Side-chain swaps in a minibinder against a DUF2493 protein

The target, a DUF2493 domain-containing protein from Mycosphaerellaceae, had this sequence: MESPATSKPPSRMAFISGHIDLTEASFLTHYQAAIDKAIRENEHFILSNAGGADTLARQYLLAHGVHPSRITIWNHTPPERRKRDANATMRSIDESRTGEATLDSYRKQGLNVKVINGWHTERDAAMTAASDYDVLWVRPDEETKALYGEKYRPGRVSGTRKNKNRREEAANRG

The starting design was an 82-residue minibinder with three helices: QKSFDYLSDIRDFLDFNEEEISEFAESGSSSGGLSEDDLFNDLADEFEVYFKVRRPNKEFTEEMRKEFIEFAKEEYELFKKQ

Modelled complex:
């Protein structure tokens, strides 16, 4: 027997994150193998409700038979800003309703939903703390330069890079 | 509906870039002397690249650029009031 059903070992928690402009081809290239391994090992997943990598990963997990209870969608809500947006007229109202309706839809599908009071950076830090490892791909600088051309801004640190650095920093403390 | 997909793209982009917007609002414009218009045009240029990557078969129009800037201004004004 390979392992005793690891009847006690807690399932690991994978934090899937990545670029909001990630293509499906890049997702398959950089994420699929690690996610497939995590699926086979009955692991749990956390991710945000952003576009790109997060959406592709959520869709992939569900399409590959991962029970929704193994998936937690994290969102954030800055307290004062969200209150004022709820009273706004115009596009902000539409954005608020679309976000809330989306979270309710996730709950109806059986997904876990967690909302952090704060900004998205605070949410990402909490997700690193609540998980065991990352599944992510940081676009190399050369690819970023090619993608942005003259709009490339040197020195900008992507949210994906920040998540990777945060994990590495935590590991060094440990 | 198409407009919901597009608005979701704008929301994701603004959320992902909220640190830059908040830093600009907190510093009293910019550390380099950039105007608010420079901020919004820079964000719109970046959103255009983001949009073209996610929607390679769709045209990015001047109307879409104007709509994005309106959303970005709303987000910026919320930060300025903190």

The site mixed ring-bearing and greasy side chains with many positive charges. The binder's first helix lay against target I20, H76, W119, H120 and T121, and formed salt bridges with target R153 and K162. Its second helix met target D21, L147, Y148, K151 and R153, while its third reached target R81 and W119. All structures and binding effects described here were computed, and none was measured.

Trial 1 made the swap E18R in the first helix, and the variant was predicted to bind worse than the start. The glutamate had hydrogen-bonded to target H76 and the backbone of H120, and rested against W119. With arginine, the binder could not be placed reliably. A long, positive side chain probably suited this arginine-rich surface poorly, and it could not accept hydrogen bonds as the glutamate could.

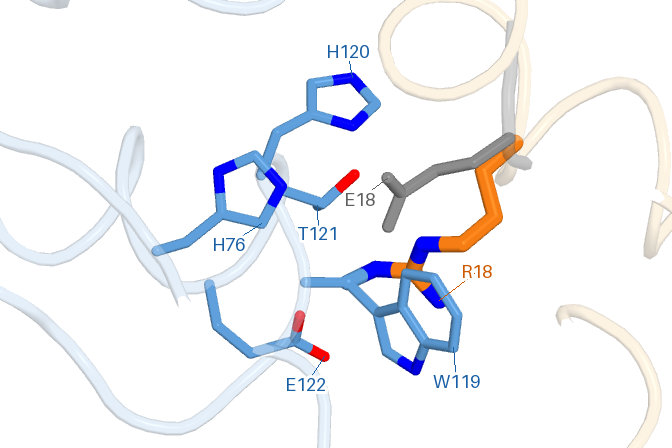
E18R near target H76, W119 and H120, with the old side chain gray, the new one orange and target residues blue. In every panel, a dashed line is a polar contact in that particular model; a bond that most other predictions lack is treated as absent in the text.

Trial 2 tested Q82W at the binder's very end, and predicted binding was weaker. The glutamine had only grazed target R81 and W119. A tryptophan might have stacked against either, but the variant had no dependable binding position, and such faint original contacts did not explain why.

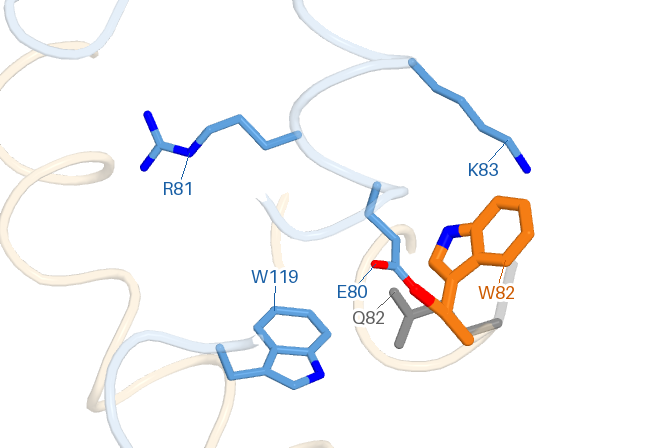
Q82W with target E80, R81, K83 and W119.

In trial 3, E67L in the third helix gave a predicted loss. The glutamate had made no lasting contact with the target, yet with leucine the placement of the binder became uncertain. The contacts offered no reason, and the starting design remained the running best.

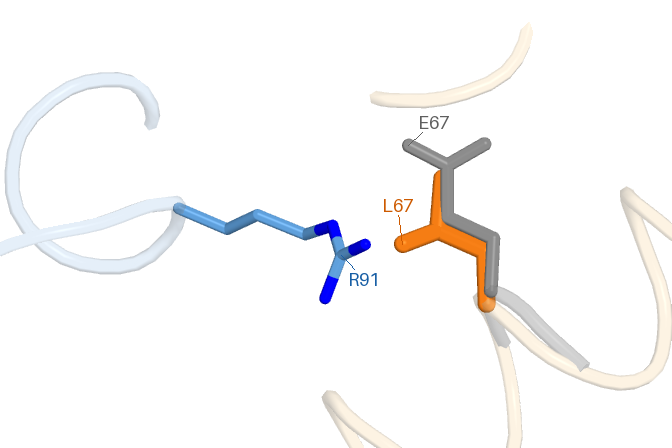
E67L and target R91, with the variant laid onto the earlier design's pose.

Trial 4 combined E26K in the first helix with L34M in a loop, and the modelled interface improved. Neither original residue had engaged the target consistently. The methionine did not either, but the lysine formed a salt bridge with target E80. The binder also shifted, so that its D15 paired with target R84 and its E18 with target R81, while its N17 let go of target R156 and its E19 of target K162. The new charge pairs may have helped, though neither swap was tested alone. Both entered the running best.

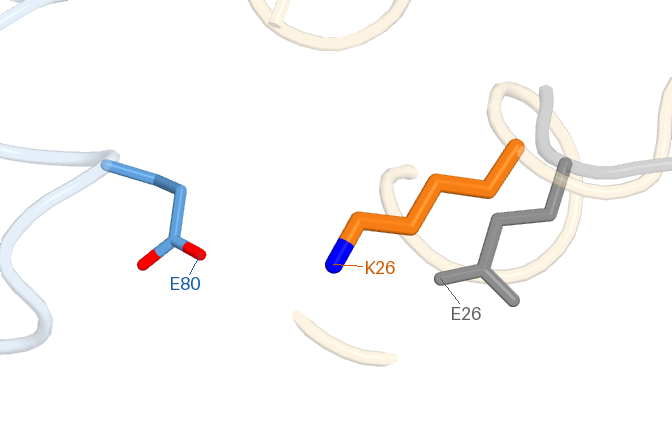
E26K beside target E80.

Trial 5 paired F13Y with N17F, both in the first helix, and the result was expected to be a weaker binder. Binder F13 had sat against target I20, whereas the tyrosine only brushed it. At position 17, phenylalanine leaned on target R156, where the asparagine had had no regular partner. The salt bridge from binder D45 to target R153 disappeared. Loosening the greasy contact with I20 may have cost more than the new ring supplied, but the two effects could not be separated.

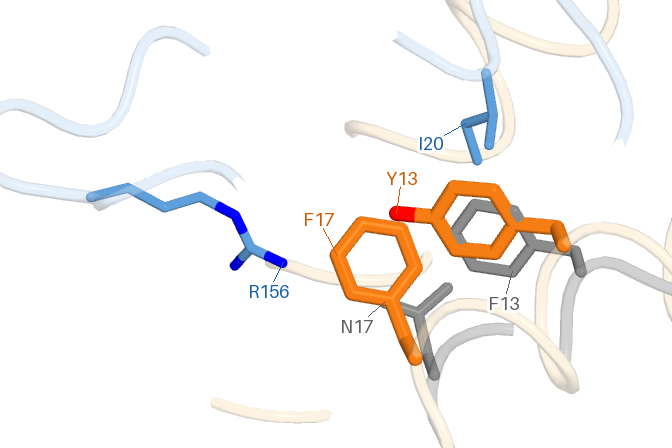
F13Y and N17F with target I20 and R156.

Trial 6 introduced E18I, and predicted binding was stronger. In the running best, the glutamate had hydrogen-bonded to target H76, formed salt bridges with R81 and R84, and touched W119. Isoleucine kept only the contact with W119. The binder moved again: its D15 switched from target R84 to R81, its F16 settled against target H76, and its K26 lost the bridge to target E80.

Position 18 therefore did not appear to need a negative charge. A compact, greasy side chain probably suited the tryptophan ring, with less cost for shedding water than either glutamate or arginine would pay. E18I was carried forward.

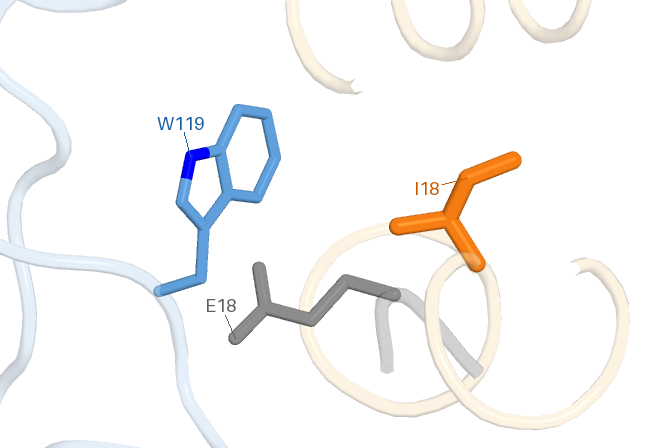
E18I beside target W119, with the old binder laid onto the new pose.

Trial 7 made D12I in the first helix and R54M in the second, and the modelled interface deteriorated sharply. Binder D12 had held target R97 through a salt bridge and a hydrogen bond to its backbone, while binder R54 had sat close to that same positive residue. The replacements only skimmed the target, isoleucine at I20 and G51, methionine at I20, D21 and G52. Binder I18 also came away from target W119. Any relief from charge repulsion was apparently outweighed by the lost contacts, though neither swap could be blamed alone.

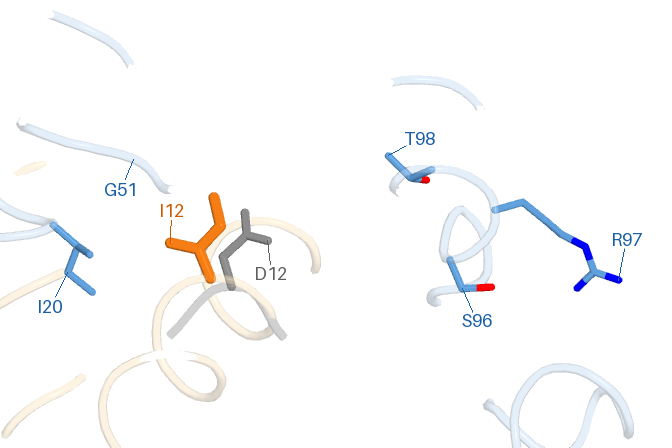
D12I with target I20, G51 and R97.

With E46Q in the second helix, trial 8 was predicted to bind worse. Both side chains rested on target Y148, but glutamine traded the salt bridge with target R156 for a hydrogen bond to the backbone of K151. Binder I21 also lost touch with R156. Because the two side chains are nearly the same shape, the result suggested that the negative charge mattered here.

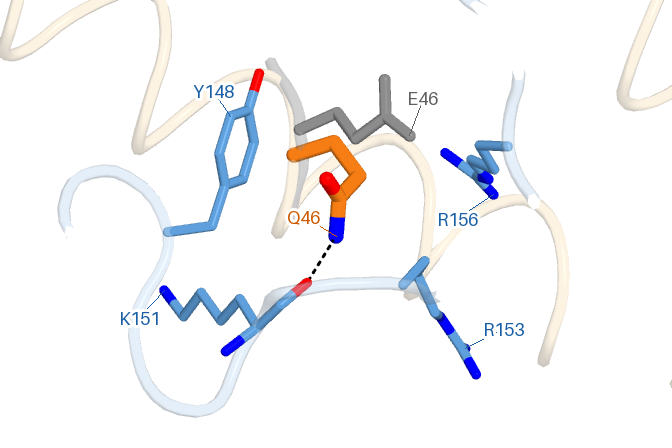
E46Q among target Y148, K151, R153 and R156.

Trial 9 joined S22A in the first helix to F79Y in the third, for a predicted gain. Position 22 had no persistent target contact before or after, and both rings at position 79 lay against target W119, so the contacts did not explain the result. Alanine may have steadied its helix, or the tyrosine hydroxyl may have suited a partly exposed spot. The running best took both swaps.

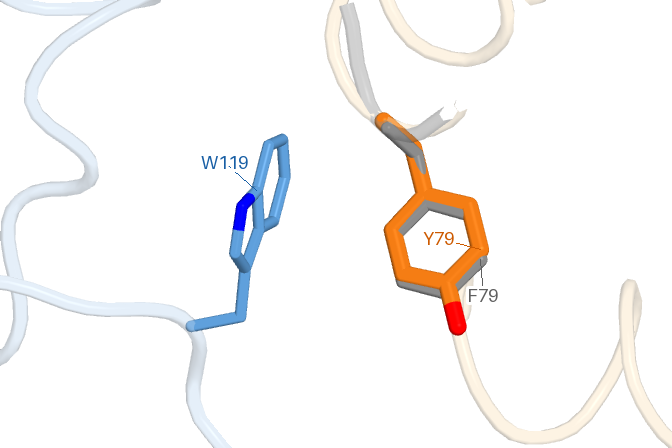
F79Y beside target W119.

In trial 10, D42Q in the second helix left predicted binding about the same. Glutamine still lay along target R153 but gave up the aspartate's salt bridge to it. Meanwhile binder D45 gained a bridge to target K151, which may have compensated. This charge seemed more dispensable than that of binder E46. The swap was not kept.

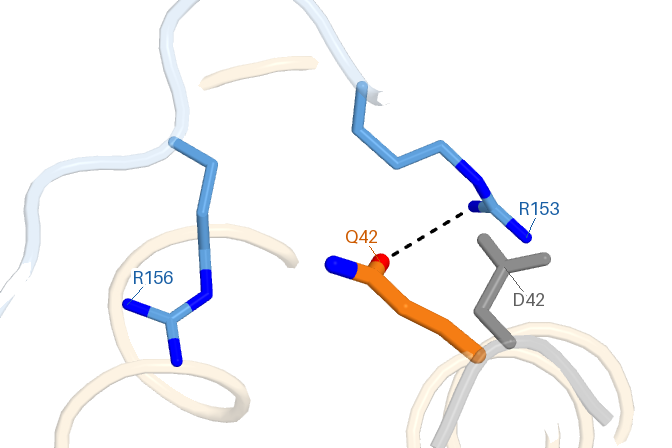
D42Q with target R153 and R156.

Trial 11 tried L7M in the first helix, and the modelled interface was essentially unchanged. Leucine had no regular target partner, and methionine made only glancing contact with target S92. Exchanging similar greasy side chains at the fringe of the site apparently mattered little, and the running best kept its leucine.

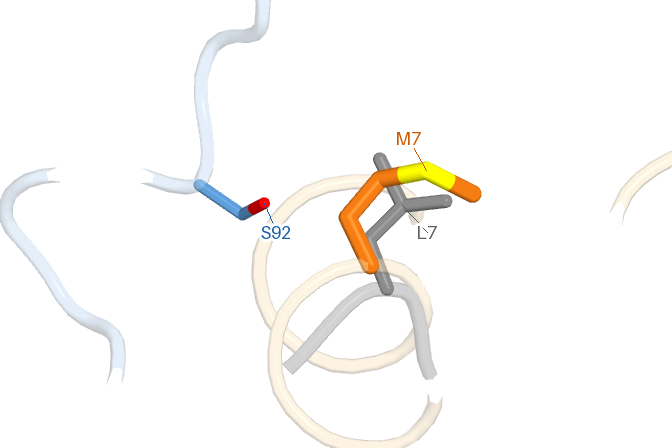
L7M near target S92.

Trial 12 combined E20V in the first helix with L78W in the third, and the variant was expected to be a much weaker binder. Binder E20 had hydrogen-bonded to target H120, nestled against G159 and formed a salt bridge with K162. The short, nonpolar valine kept none of this. Binder L78 had fitted among target E80, R81, R84 and W119, whereas tryptophan met E80, K83 and R84, leaving R81 and W119. Either the lost polar anchor or the bulkier ring could have been responsible.

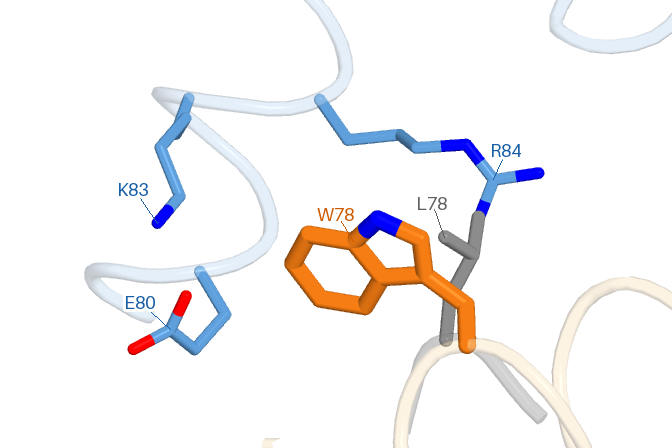
L78W with target E80, K83 and R84, the old binder laid onto the new pose.

Trial 13 made F16N in the first helix, and the design was predicted to bind better. The phenylalanine had pressed against target N49, A50, H76, H120 and R123, a largely polar group. Asparagine instead hydrogen-bonded to target R123 and touched I20. Its neighbours gained contacts too: binder D12 hydrogen-bonded to the backbone of target G51, binder F13 met target I20, and binder D15 lay against target H76. A smaller, polar side chain probably matched this pocket and let the helix seat more snugly. F16N joined the running best.

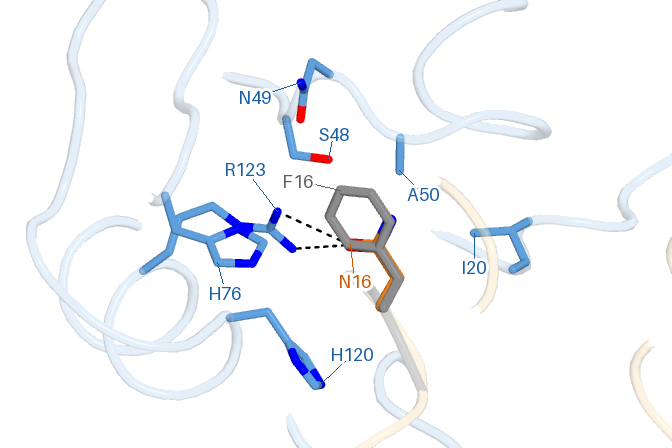
F16N with target I20, N49, A50, H76, H120 and R123.

Trial 14 tested F24Y in the first helix, and predicted binding was far weaker. The phenylalanine had rested on the target loop at R153, G155 and R156. With tyrosine, no trustworthy arrangement of the complex emerged. The only addition was a hydroxyl, which may have lacked room or a hydrogen-bond partner against that loop.

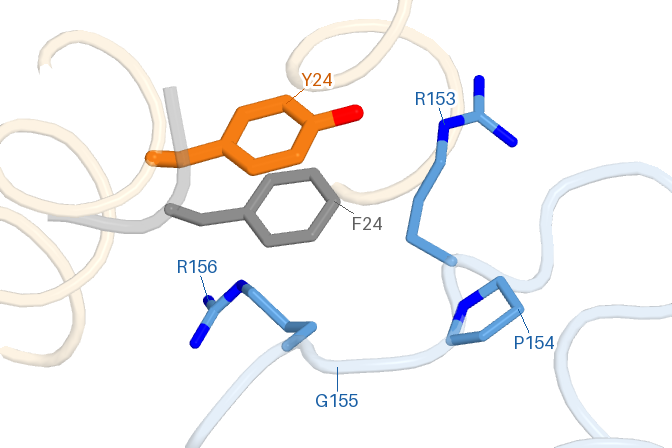
F24Y and target R153 through R156, with the variant laid onto the earlier design's pose.

In trial 15, D12W and N16W together made the modelled interface deteriorate. At position 12, the hydrogen bond to the backbone of target G51 gave way to one with the backbone of N49, and the ring lay over A50 and G51. At position 16, tryptophan touched target I20, H120 and G159 but lost the bond to R123. Binder D15 and E19 each lost a hydrogen bond to target H120. The large rings probably crowded the helix, in keeping with asparagine's advantage over phenylalanine, though their separate effects were unknown.

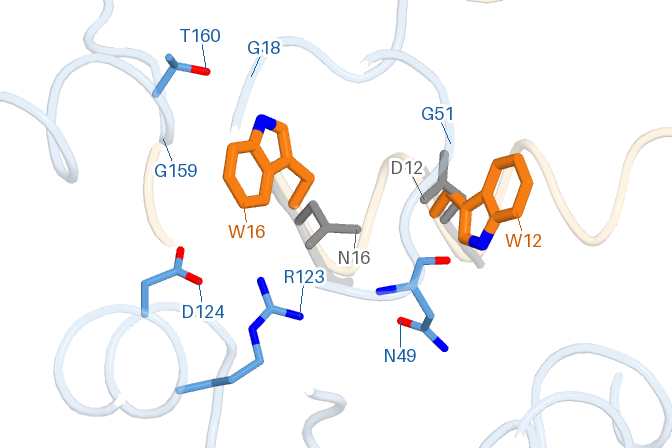
D12W and N16W with target N49, G51, R123 and G159.

Trial 16 paired E48M in the second helix with Y79W in the third, giving a large predicted loss. Methionine gave up the glutamate's salt bridge with target K151 and found no other partner, although binder D45 picked up that lysine. Tryptophan stayed against target W119, as tyrosine had, but binder E75 lost its bridge to target R84. The missing charge, the larger ring or both may have been at fault.

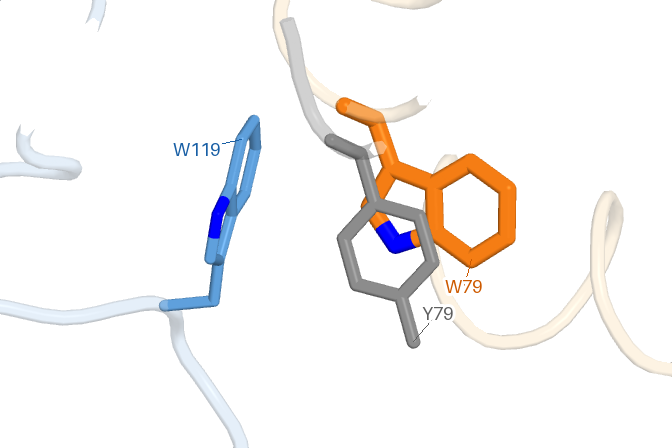
Y79W beside target W119.

The best design overall was the one from trial 13, carrying F16N, E18I, S22A, E26K, L34M and F79Y. It was predicted to bind far better than the start, and its modelled interface was confident.

Its sequence was: QKSFDYLSDIRDFLDNNIEEIAEFAKSGSSSGGMSEDDLFNDLADEFEVYFKVRRPNKEFTEEMRKEFIEFAKEEYELYKKQ

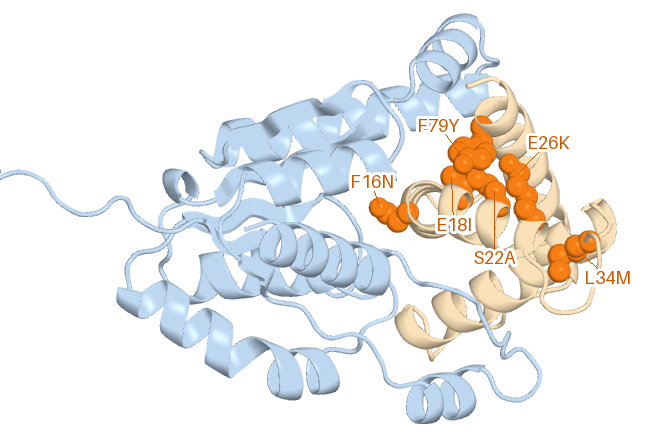
The whole final complex, with the target pale blue, the binder pale orange and side chains that differ from the start as orange spheres.

The predictions favored a binder that covered the target's greasy patches and met the surrounding positive charges with acids. Single swaps gave the clearest guidance: a small polar residue at binder position 16 for target R123, a compact hydrophobic one at 18 for target W119, phenylalanine at 24 for the loop around target G155, and glutamate at 46 for target R156.

Other preferences rested on paired swaps or on the final model alone. Binder L78 and Y79 also covered target W119, binder F13 and Y50 met target I20, and binder V49 lay against target L147 and Y148. Among the acids, binder D12 bonded to the backbone of target G51, D15 and E75 paired with target R81, E19 bonded to target H120 and T121, E20 paired with target K162, and E48 with target K151.

The predictions argued against arginine at binder position 18, a hydroxyl at 24, and replacing these acids with greasy residues, although the charge at 42 was expendable. Added bulk was no shortcut either, since every variant that introduced a tryptophan was predicted to bind worse.